The target was a class A beta-lactamase catalytic domain-containing protein from Globicatella.

Target sequence: MNKFTFLFLSLTLWIVSNEKPIKAQDITTTEATEMTSITSEANETNQTTEANDSSTSETKYIIDTEVSWPEINQSFEEQSSSNMIAEFNDQTKSLIVDQISIIKEQSKTSSIFVQAANRQLSSSEDATEVLPADDLIKLFIAAVYFHQIETKQITAADTVNIAEQAIIPGSTLANLPQDKSYSLKVLVQLMLQSHDNMATDLLIESLGGLEKVNQQIQELGFIQTTLVNNMATELSGTVNQYNETSASDLANLLLALFQGVLFDEEINQEALTMYSQHGPIGIANNLANNQLFYGLKAKAMQEGMLHDALLYEVESGVPVVIVVMSEQLNDAENRLDNLGYQLNHLIME

Starting minibinder: MSRDYSGFSKEDLEDALEILENGEREKFDEVFEDLIYYAYERGASAEIVDRILELYIAYQQNEDDEDITEEVIEEAIEIVYELMAQ

A model of the two together, with the target as the first chain:
């Protein structure tokens, strides 16, 4: 219907992902069916055998489907037994582990998830630490939006009048006509693509308010993630409790979305498009300018926060997930850039 | 509101068209904002408003990509002509 909107998101995704939607759709359709059964099994496994995964337990992945994490990880294990990433260079692997350790030592707190295919390079303890989510909470609000579309509570074309919304300076929406209605789809685009805090707070209310959105984040399986404040409150800088998440919840969101198991096929493909980002940014800064990734480089809302959460495919088609949440990290940009560089060398060689 | 958009006319659209055709990118934020104000003033459909907003978002995200920016300009010009035809 809006040819240009489809063309623009699809042009950027069309250039990089035109072949990938066909490939991802094929994998997603097959794995979504099998993933439903595996989510139930993975839930039991994490609760009993891996203390590092207990706080993100696989019960979180049983939302309204029987999707199972072991089949997602099994697919990556099959790839790692191939030529793509069959063997890591021990020295490069040691450098990645060292960079993770330095980030942990040089920050007040951190939460880190690093995985190439089926090989998680971060410990469970590294990934399950809970920090202020800052800008990354928007990734979970978008997940609730797509959940409510899938369950037919809303449509993308539904509109909201912004007359009573508090203006947040610096938001793109703040400069647009007030006392007008805007579609939920555009608000999600503003939230994810422009870090629009005014659009975010409108979405939270349109999705049913803080309590309902937080409940649905938990129902989707992200139990280390809490939404207790809107963006206006978070920006005040004087709150009793911040919105929180972990690198584990972020990584699981991106992995489930990428593998097509978070939502029904059509909705999941629309979500993939909405979560896409382009160009070298944040921890992916050393990648090609036209590199497609899914997730968000946080635009820091609180001083001293540097958060990146992204999933991308290298040329071999191997997915890479990097999530780094940090508070007061010394030399943060260089450390994240070096971690991304070392991980890409590990995977490409 | 921060803008007074009463009295927007086809002359305002012609000014936007000139800015777009000349590629005066330093004025593009104002052009997209003005197009959205004009669309609401004239009762344009939600689909047209969404198209303008999606172009604006794409422009802001891709200012350094010449191919995407040229596509944004071309589509924005088409929207101006559609609004002028109303």
């Amino acid at each position: 219907m809006n040819k240009f909107t489809f063309l623009f998101l699809s042009l950027t995704l069309w250039i990089v992902s035109n072949e990938k939607p066909i490939k991802a759709q094929d994998i997603t359709t097959t794995e979504a069916t099998e993933m439903t059964s595996i989510t139930s099994e993975a839930n039991e496994t994490n609760q009993t055998t891996e203390a590092n995964d207990s706080s993100t337990s696989e019960t979180k992945y049983i939302i309204d489907t029987e999707v199972s994490w072991p089949e997602i990880n099994q697919s990556f294990e099959e790839q790692s037994s191939s030529n793509m990433i069959a063997e890591f260079n021990d020295q490069t692997k040691s450098l990645i582990v060292d960079q993770i350790s330095i980030i942990k030592e040089q920050s007040k707190t951190s939460s880190i998830f690093v995985q190439a295919a089926n090989r998680q390079l971060s410990s469970s303890e590294d990934a399950t630490e809970v920090l202020p989510a800052d800008d990354l909470i928007k990734l979970f609000i978008a997940a609730v939006y797509f959940h409510q579309i899938e369950t037919k509570q809303i449509t993308a074309a539904d509109t909201v009048n912004i007359a009573e919304q508090a203006i947040i300076p610096g938001s793109t929406l703040a400069n647009l006509p007030q006392d007008k209605s805007y579609s939920l789809k555009v608000l999600v685009q503003l939230m994810l693509q422009s870090h629009d805090n005014m659009a975010t707070d409108l979405l939270i209310e349109s999705l049913g308010g803080l309590e309902k959105v937080n409940q649905q984040i938990q129902e989707l399986g992200f139990i280390q993630t809490t939404l207790v404040n809107n963006m206006a409150t978070e920006l005040s800088g004087t709150v009793n409790q911040y919105n929180e998440t972990s690198a584990s919840d972020l990584a699981n969101l991106l992995l489930a979305l990428f593998q097509g198991v978070l939502f029904d096929e059509e909705i999941n493909q629309e979500a993939l498009t909405m979560y896409s980002q382009h160009g070298p940014i944040g921890i992916a800064n050393n990648l090609a300018n036209n590199q497609l990734f899914y997730g968000l480089k946080a635009k820091a809302m609180q001083e001293g926060m540097l958060h990146d959460a992204l999933l991308y495919e290298v040329e071999s088609g191997v997915p890479v997930v990097i999530v780094v949440m940090s508070e007061q990290l010394n030399d943060a940009e260089n450390r994240l850039d070096n971690l991304g560089y070392q991980l890409n060398h590990l995977i490409m060689e | 509101m921060s803008r007074d958009y009463s009295g927007f006319s086809k002359e305002d659209l012609e000014d936007a068209l000139e800015i777009l055709e000349n590629g005066e990118r330093e004025k593009f934020d104002e052009v997209f904002e003005d197009l959205i104000y004009y669309a609401y003033e004239r009762g344009a459909s939600a689909e047209i408003v969404d198209r303008i907003l999606e172009l604006y978002i794409a422009y802001q995200q891709n200012e350094d990509d010449e191919d995407i920016t040229e596509e944004v300009i071309e589509e924005a010009i088409e929207i101006v002509y559609e609004l002028m035809a109303q």

Every structure and outcome here was computed, and none was measured in a laboratory.

The first variant was Tyr37Leu + Leu53Gln + Glu54Ser. In binder helix 2, Tyr37 had rested on the target's Leu176 and Pro177. In helix 3, Leu53 had touched the target's Tyr182 and Val186, while Glu54 had a salt bridge to Lys185 and leaned on Gln189. Predicted binding fell sharply. No reliable pose emerged, perhaps because a ring, a nonpolar contact and a charge were removed together. The starting design remained the current lead.

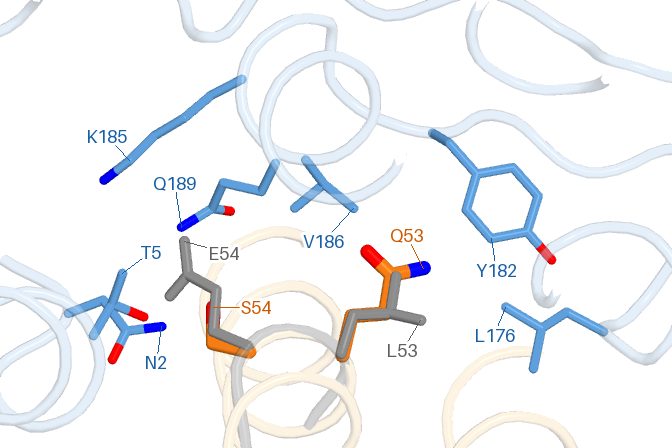
Glu54Ser + Leu53Gln overlaid on the earlier pose near target Tyr182, Lys185 and Val186, with old side chains gray, new ones orange and target residues blue. Dashes in these pictures mark polar contacts in a single prediction; the text follows the consensus of the predictions, so the two can differ.

Next came Asp50Asn + Leu55Phe + Ile57Thr, all in helix 3. Asp50 had hydrogen-bonded to the target's Ser183 and touched Val186, Leu55 had no steady partner, and Ile57 had lain against the target's Gln189, Leu190 and Gln193. For this variant, predicted affinity declined steeply. Again the pose was uncertain, though a smaller, polar threonine would plausibly cover that target helix poorly.

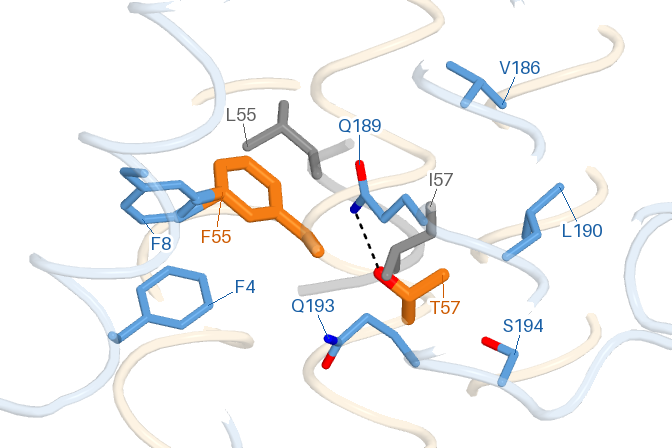
Ile57Thr + Leu55Phe near target Gln189, Leu190 and Gln193.

Arg51Lys + Ile68Phe + Glu75Val changed three residues without steady target contacts, the last two in helix 4. The prediction was an essentially neutral change, so the current lead stayed. In a shifted pose, Phe68 met the target's Lys3, Phe4 and Leu7, and Val75 met Leu11. Covering this N-terminal stretch apparently added little.

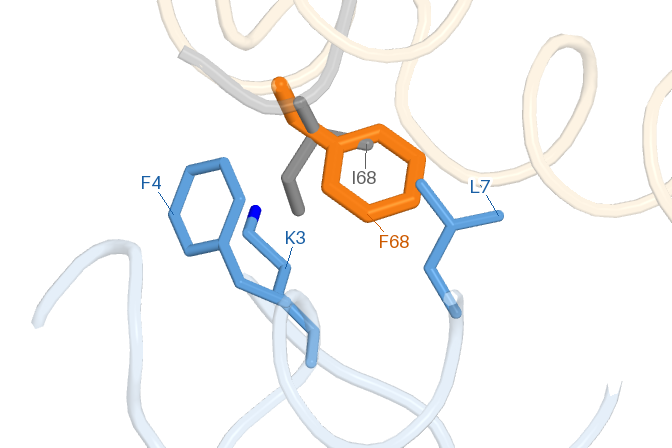
Ile68Phe beside target Lys3, Phe4 and Leu7, with the old binder overlaid on the new pose.

Tyr37Val + Leu55Ile + Glu75Ala replaced the ring lying on the target's Leu176 and Pro177, plus two residues without steady partners. Predicted binding moved far downward. Val37 kept Pro177 but lost Leu176, suggesting that a short, branched side chain covered this loop less well than a ring.

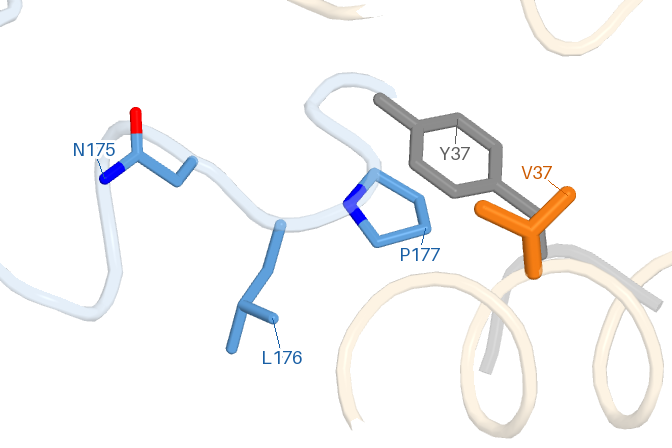
Tyr37Val beside target Asn175, Leu176 and Pro177.

Tyr5Phe + Leu53Val + Glu54Gln altered an unengaged binder loop residue and the pair facing the target's Tyr182, Lys185, Val186 and Gln189. Modelled affinity held about steady, and the current lead was kept. Phe5 reached the target's Pro177, Val53 touched Leu176 and Val186, and Gln54 hydrogen-bonded to Gln189. The salt bridge thus seemed dispensable, at least alongside these new contacts.

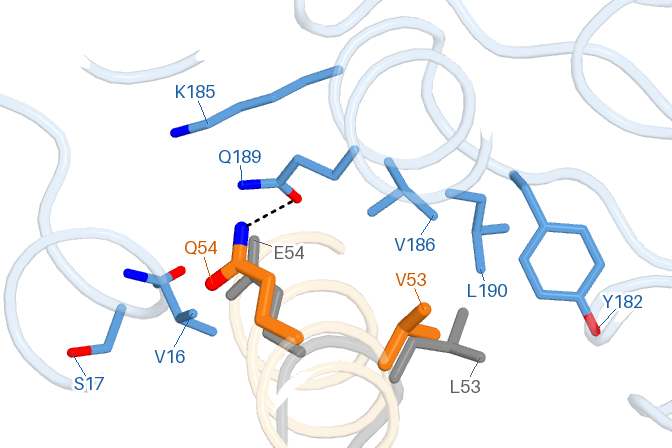
Glu54Gln + Leu53Val near target Lys185, Val186 and Gln189.

In Glu54Pro + Leu55Ile + Ala58Arg, only Glu54 had held steady contacts, with the target's Lys185 and Gln189. This was predicted to be a much worse binder. The pose changed, and Pro54 only grazed Gln189. Proline lacks the backbone hydrogen that helices rely on, so it may have distorted helix 3.

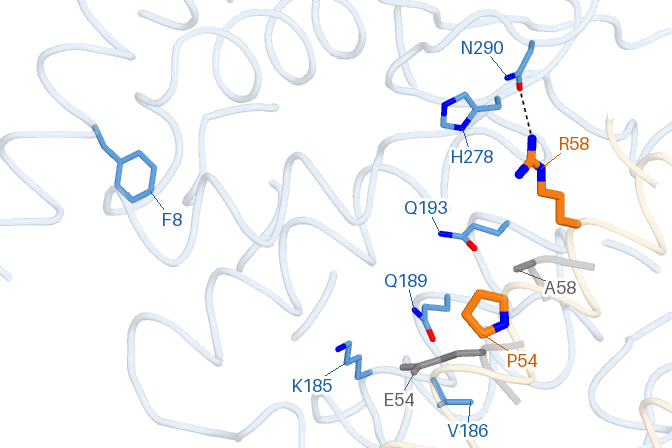
Glu54Pro + Ala58Arg near target Lys185, Gln189 and Gln193.

Tyr5Leu + Ile36Val + Leu53Phe changed the free loop residue, a helix 2 residue on the target's Pro177, and the leucine on its Tyr182 and Val186. The predicted direction was downward. Val36 and Phe53 both added the target's Leu176, but binder Asp50 lost Ser183 and Val186. The bulky ring may have pushed helix 3 out of place.

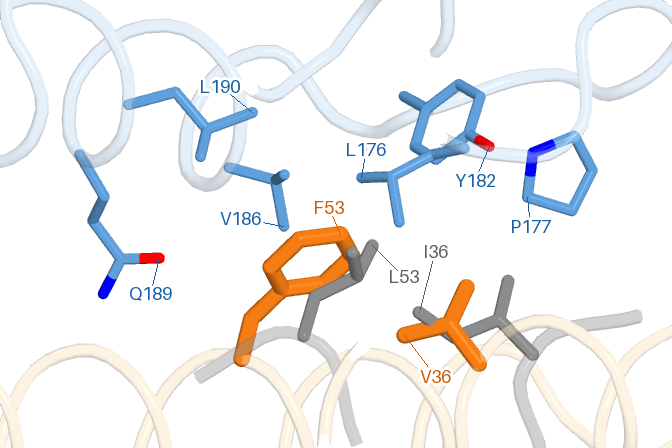
Leu53Phe + Ile36Val near target Leu176, Pro177, Tyr182 and Val186.

Tyr5Arg + Asp50Gly + Glu75His replaced two unengaged residues and the aspartate touching the target's Ser183 and Val186. Computed affinity declined greatly. His75 found the target's Trp14, but Gly50 held nothing. Glycine probably cost both the hydrogen bond and some helix stability.

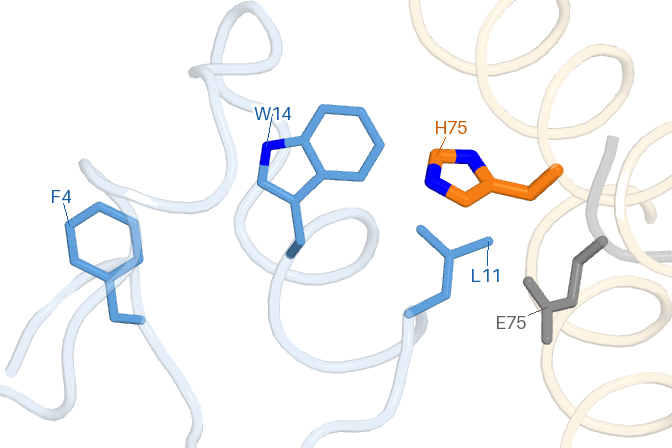
Glu75His near target Phe4, Leu11 and Trp14.

Glu33Tyr + Asp50Glu + Ile57Met followed. Glu33 had brushed the target's Asn175 and Leu176, Asp50 had bonded to Ser183, and Ile57 had covered Gln189, Leu190 and Gln193. The variant was predicted to bind less well. Tyr33 lay along the target loop, Met57 kept all three partners, and Glu50 traded Ser183 for a salt bridge to Lys185. The shorter aspartate may have fitted better, though no variant tested that alone.

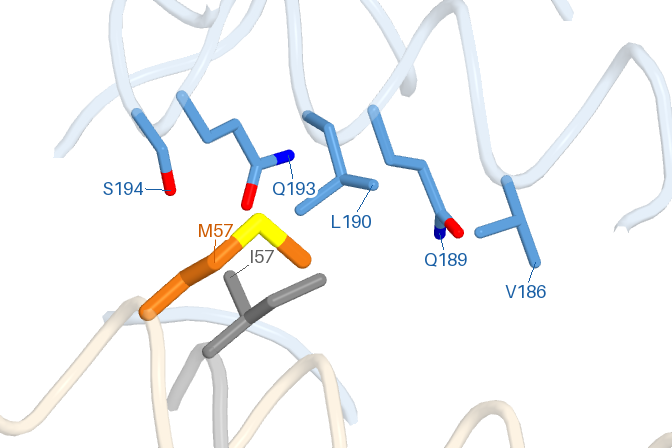
Ile57Met against target Gln189, Leu190 and Gln193.

Leu55Met + Val72His + Glu75Arg involved no residue in steady contact with the target. Predicted binding went down. The pose shifted, but the new side chains also lacked steady partners, so contacts did not explain the result.

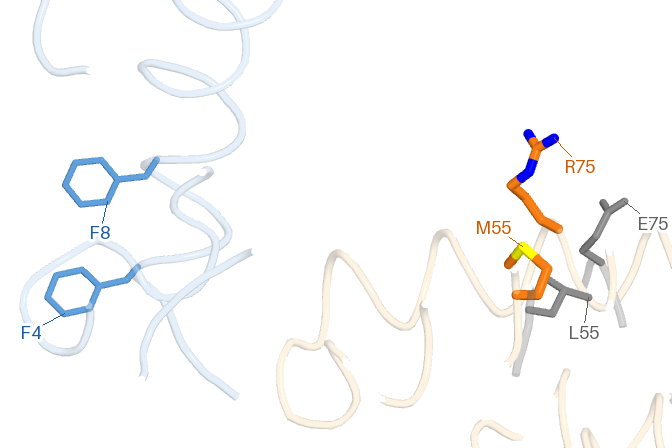
Leu55Met + Glu75Arg with target Phe4 and Phe8.

In Tyr40Phe + Arg51Glu + Asp67Glu, only Tyr40 of helix 2 had been engaged, touching the target's Pro177, Lys180 and Tyr182 and hydrogen-bonding to the Ser181 backbone. Predicted affinity improved, and all three edits entered the current lead. Phe40 kept the packing without the hydrogen bond, suggesting that the ring mattered more than its hydroxyl. As the pose shifted, binder Glu41 formed a salt bridge with the target's Lys180 and binder Tyr5 reached Asn175 and Pro177, while binder Tyr37 left Leu176. No single edit could be credited.

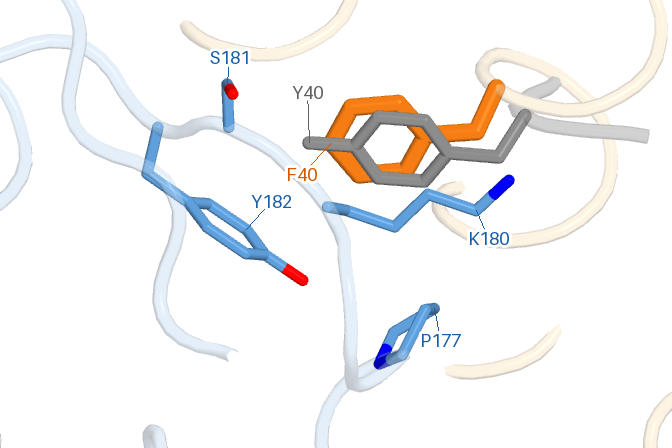
Tyr40Phe among target Pro177, Lys180, Ser181 and Tyr182.

Tyr37Trp + Gln61Ala + Asp65Asn was built on that design. Tyr37 had touched the target's Pro177, Gln61 had leaned on Gln193 and hydrogen-bonded to Gln277, and Asp65 had no steady partner. This was predicted to be a better binder, and it became the current lead. Trp37 stayed on Pro177 and Ala61 on Gln193, while binder Ile68 gained the target's His278 and binder Tyr5 let go. A broader ring may have suited the proline, or the smaller alanine may have allowed a closer approach.

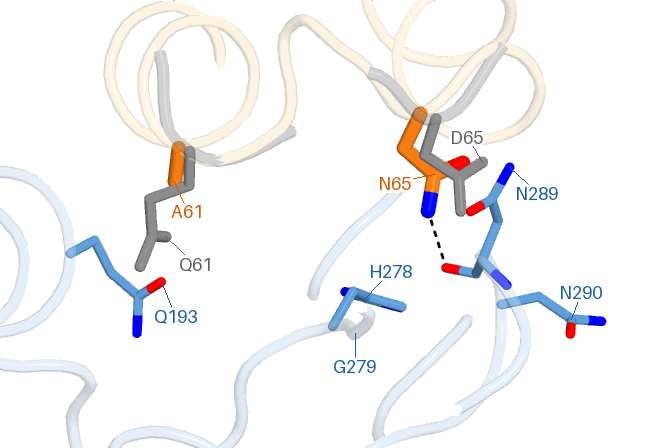
Gln61Ala + Asp65Asn near target Gln193, His278, Asn289 and Asn290, with the old binder overlaid on the new pose.

Glu47Tyr + Glu51Trp + Ile57Ser changed a residue grazing the target's Lys20, an unengaged neighbour, and the isoleucine on the target's Gln189, Leu190 and Gln193. Predicted binding moved sharply downward. Neither new ring found a firm partner, and Ser57 retained only Gln193, probably being too small and polar to cover Leu190.

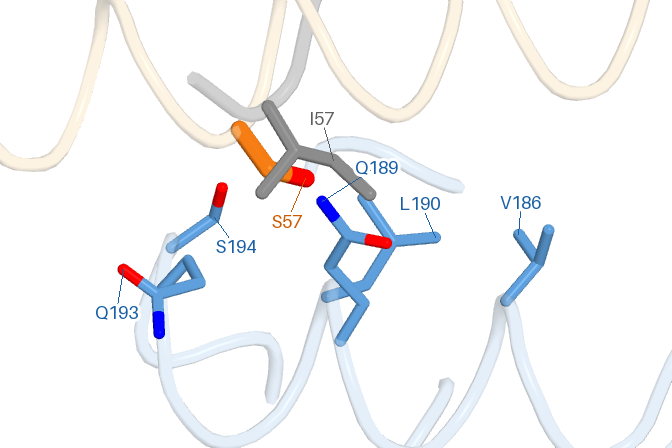
Ile57Ser near target Gln189, Leu190 and Gln193.

Ile57Tyr + Ala58Val + Glu82Asp replaced the same isoleucine and two residues without steady contacts. For this variant, expected affinity declined heavily, leaving the current lead in place. Tyr57 hydrogen-bonded to the target's Gln189 but lost Leu190, and binder Ala61 came away from Gln193. The ring was probably too large for the site.

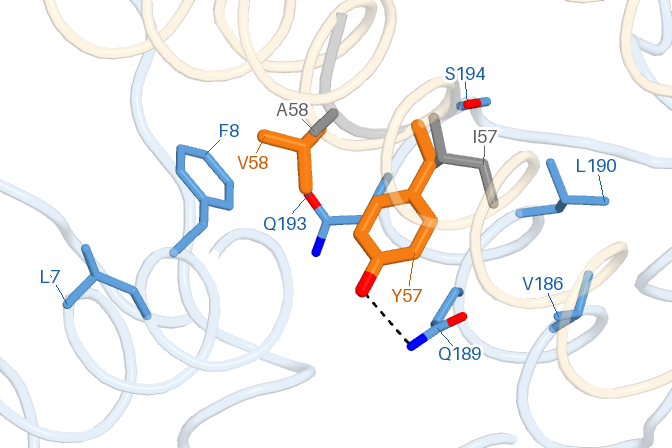
Ile57Tyr + Ala58Val near target Gln189, Leu190 and Gln193.

The best design overall carried Tyr37Trp + Tyr40Phe + Arg51Glu + Gln61Ala + Asp65Asn + Asp67Glu. It was predicted to bind far better than the start, with a confidently modelled interface.

Final sequence: MSRDYSGFSKEDLEDALEILENGEREKFDEVFEDLIWYAFERGASAEIVDEILELYIAYQANEDNEEITEEVIEEAIEIVYELMAQ

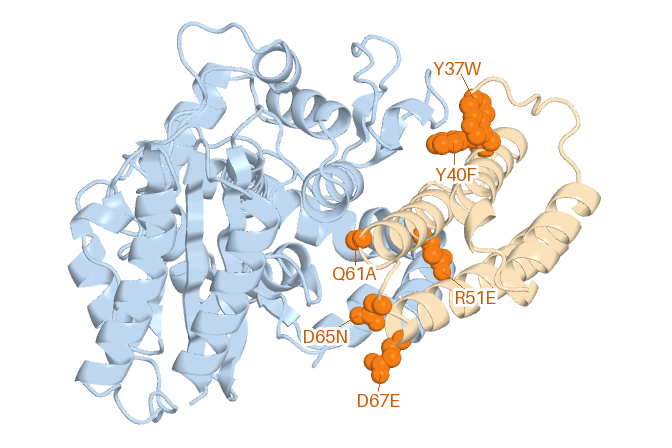
The final complex, with the target pale blue, the binder pale orange and side chains differing from the start as orange spheres.

The predictions favored nonpolar cover for the target's Pro177 from binder Ile36 and aromatic rings at 37 and 40, the latter also reaching Lys180 and Tyr182. Along helix 3, they favored aspartate at binder position 50 for the target's Ser183, a modest aliphatic residue at 53 for Val186, glutamate or glutamine at 54 for Gln189, and isoleucine at 57 for Gln189, Leu190 and Gln193. Binder Tyr56 and Gln60 on the target's Thr172, Ala61 on Gln193 and Ile68 on His278 completed the interface.

Since edits always came in groups, these preferences remained inferences. The predictions argued against losing the ring at binder position 37, putting proline or glycine in helix 3, and replacing Asp50 or Ile57. Extra contacts with the target's N-terminal stretch brought no predicted gain.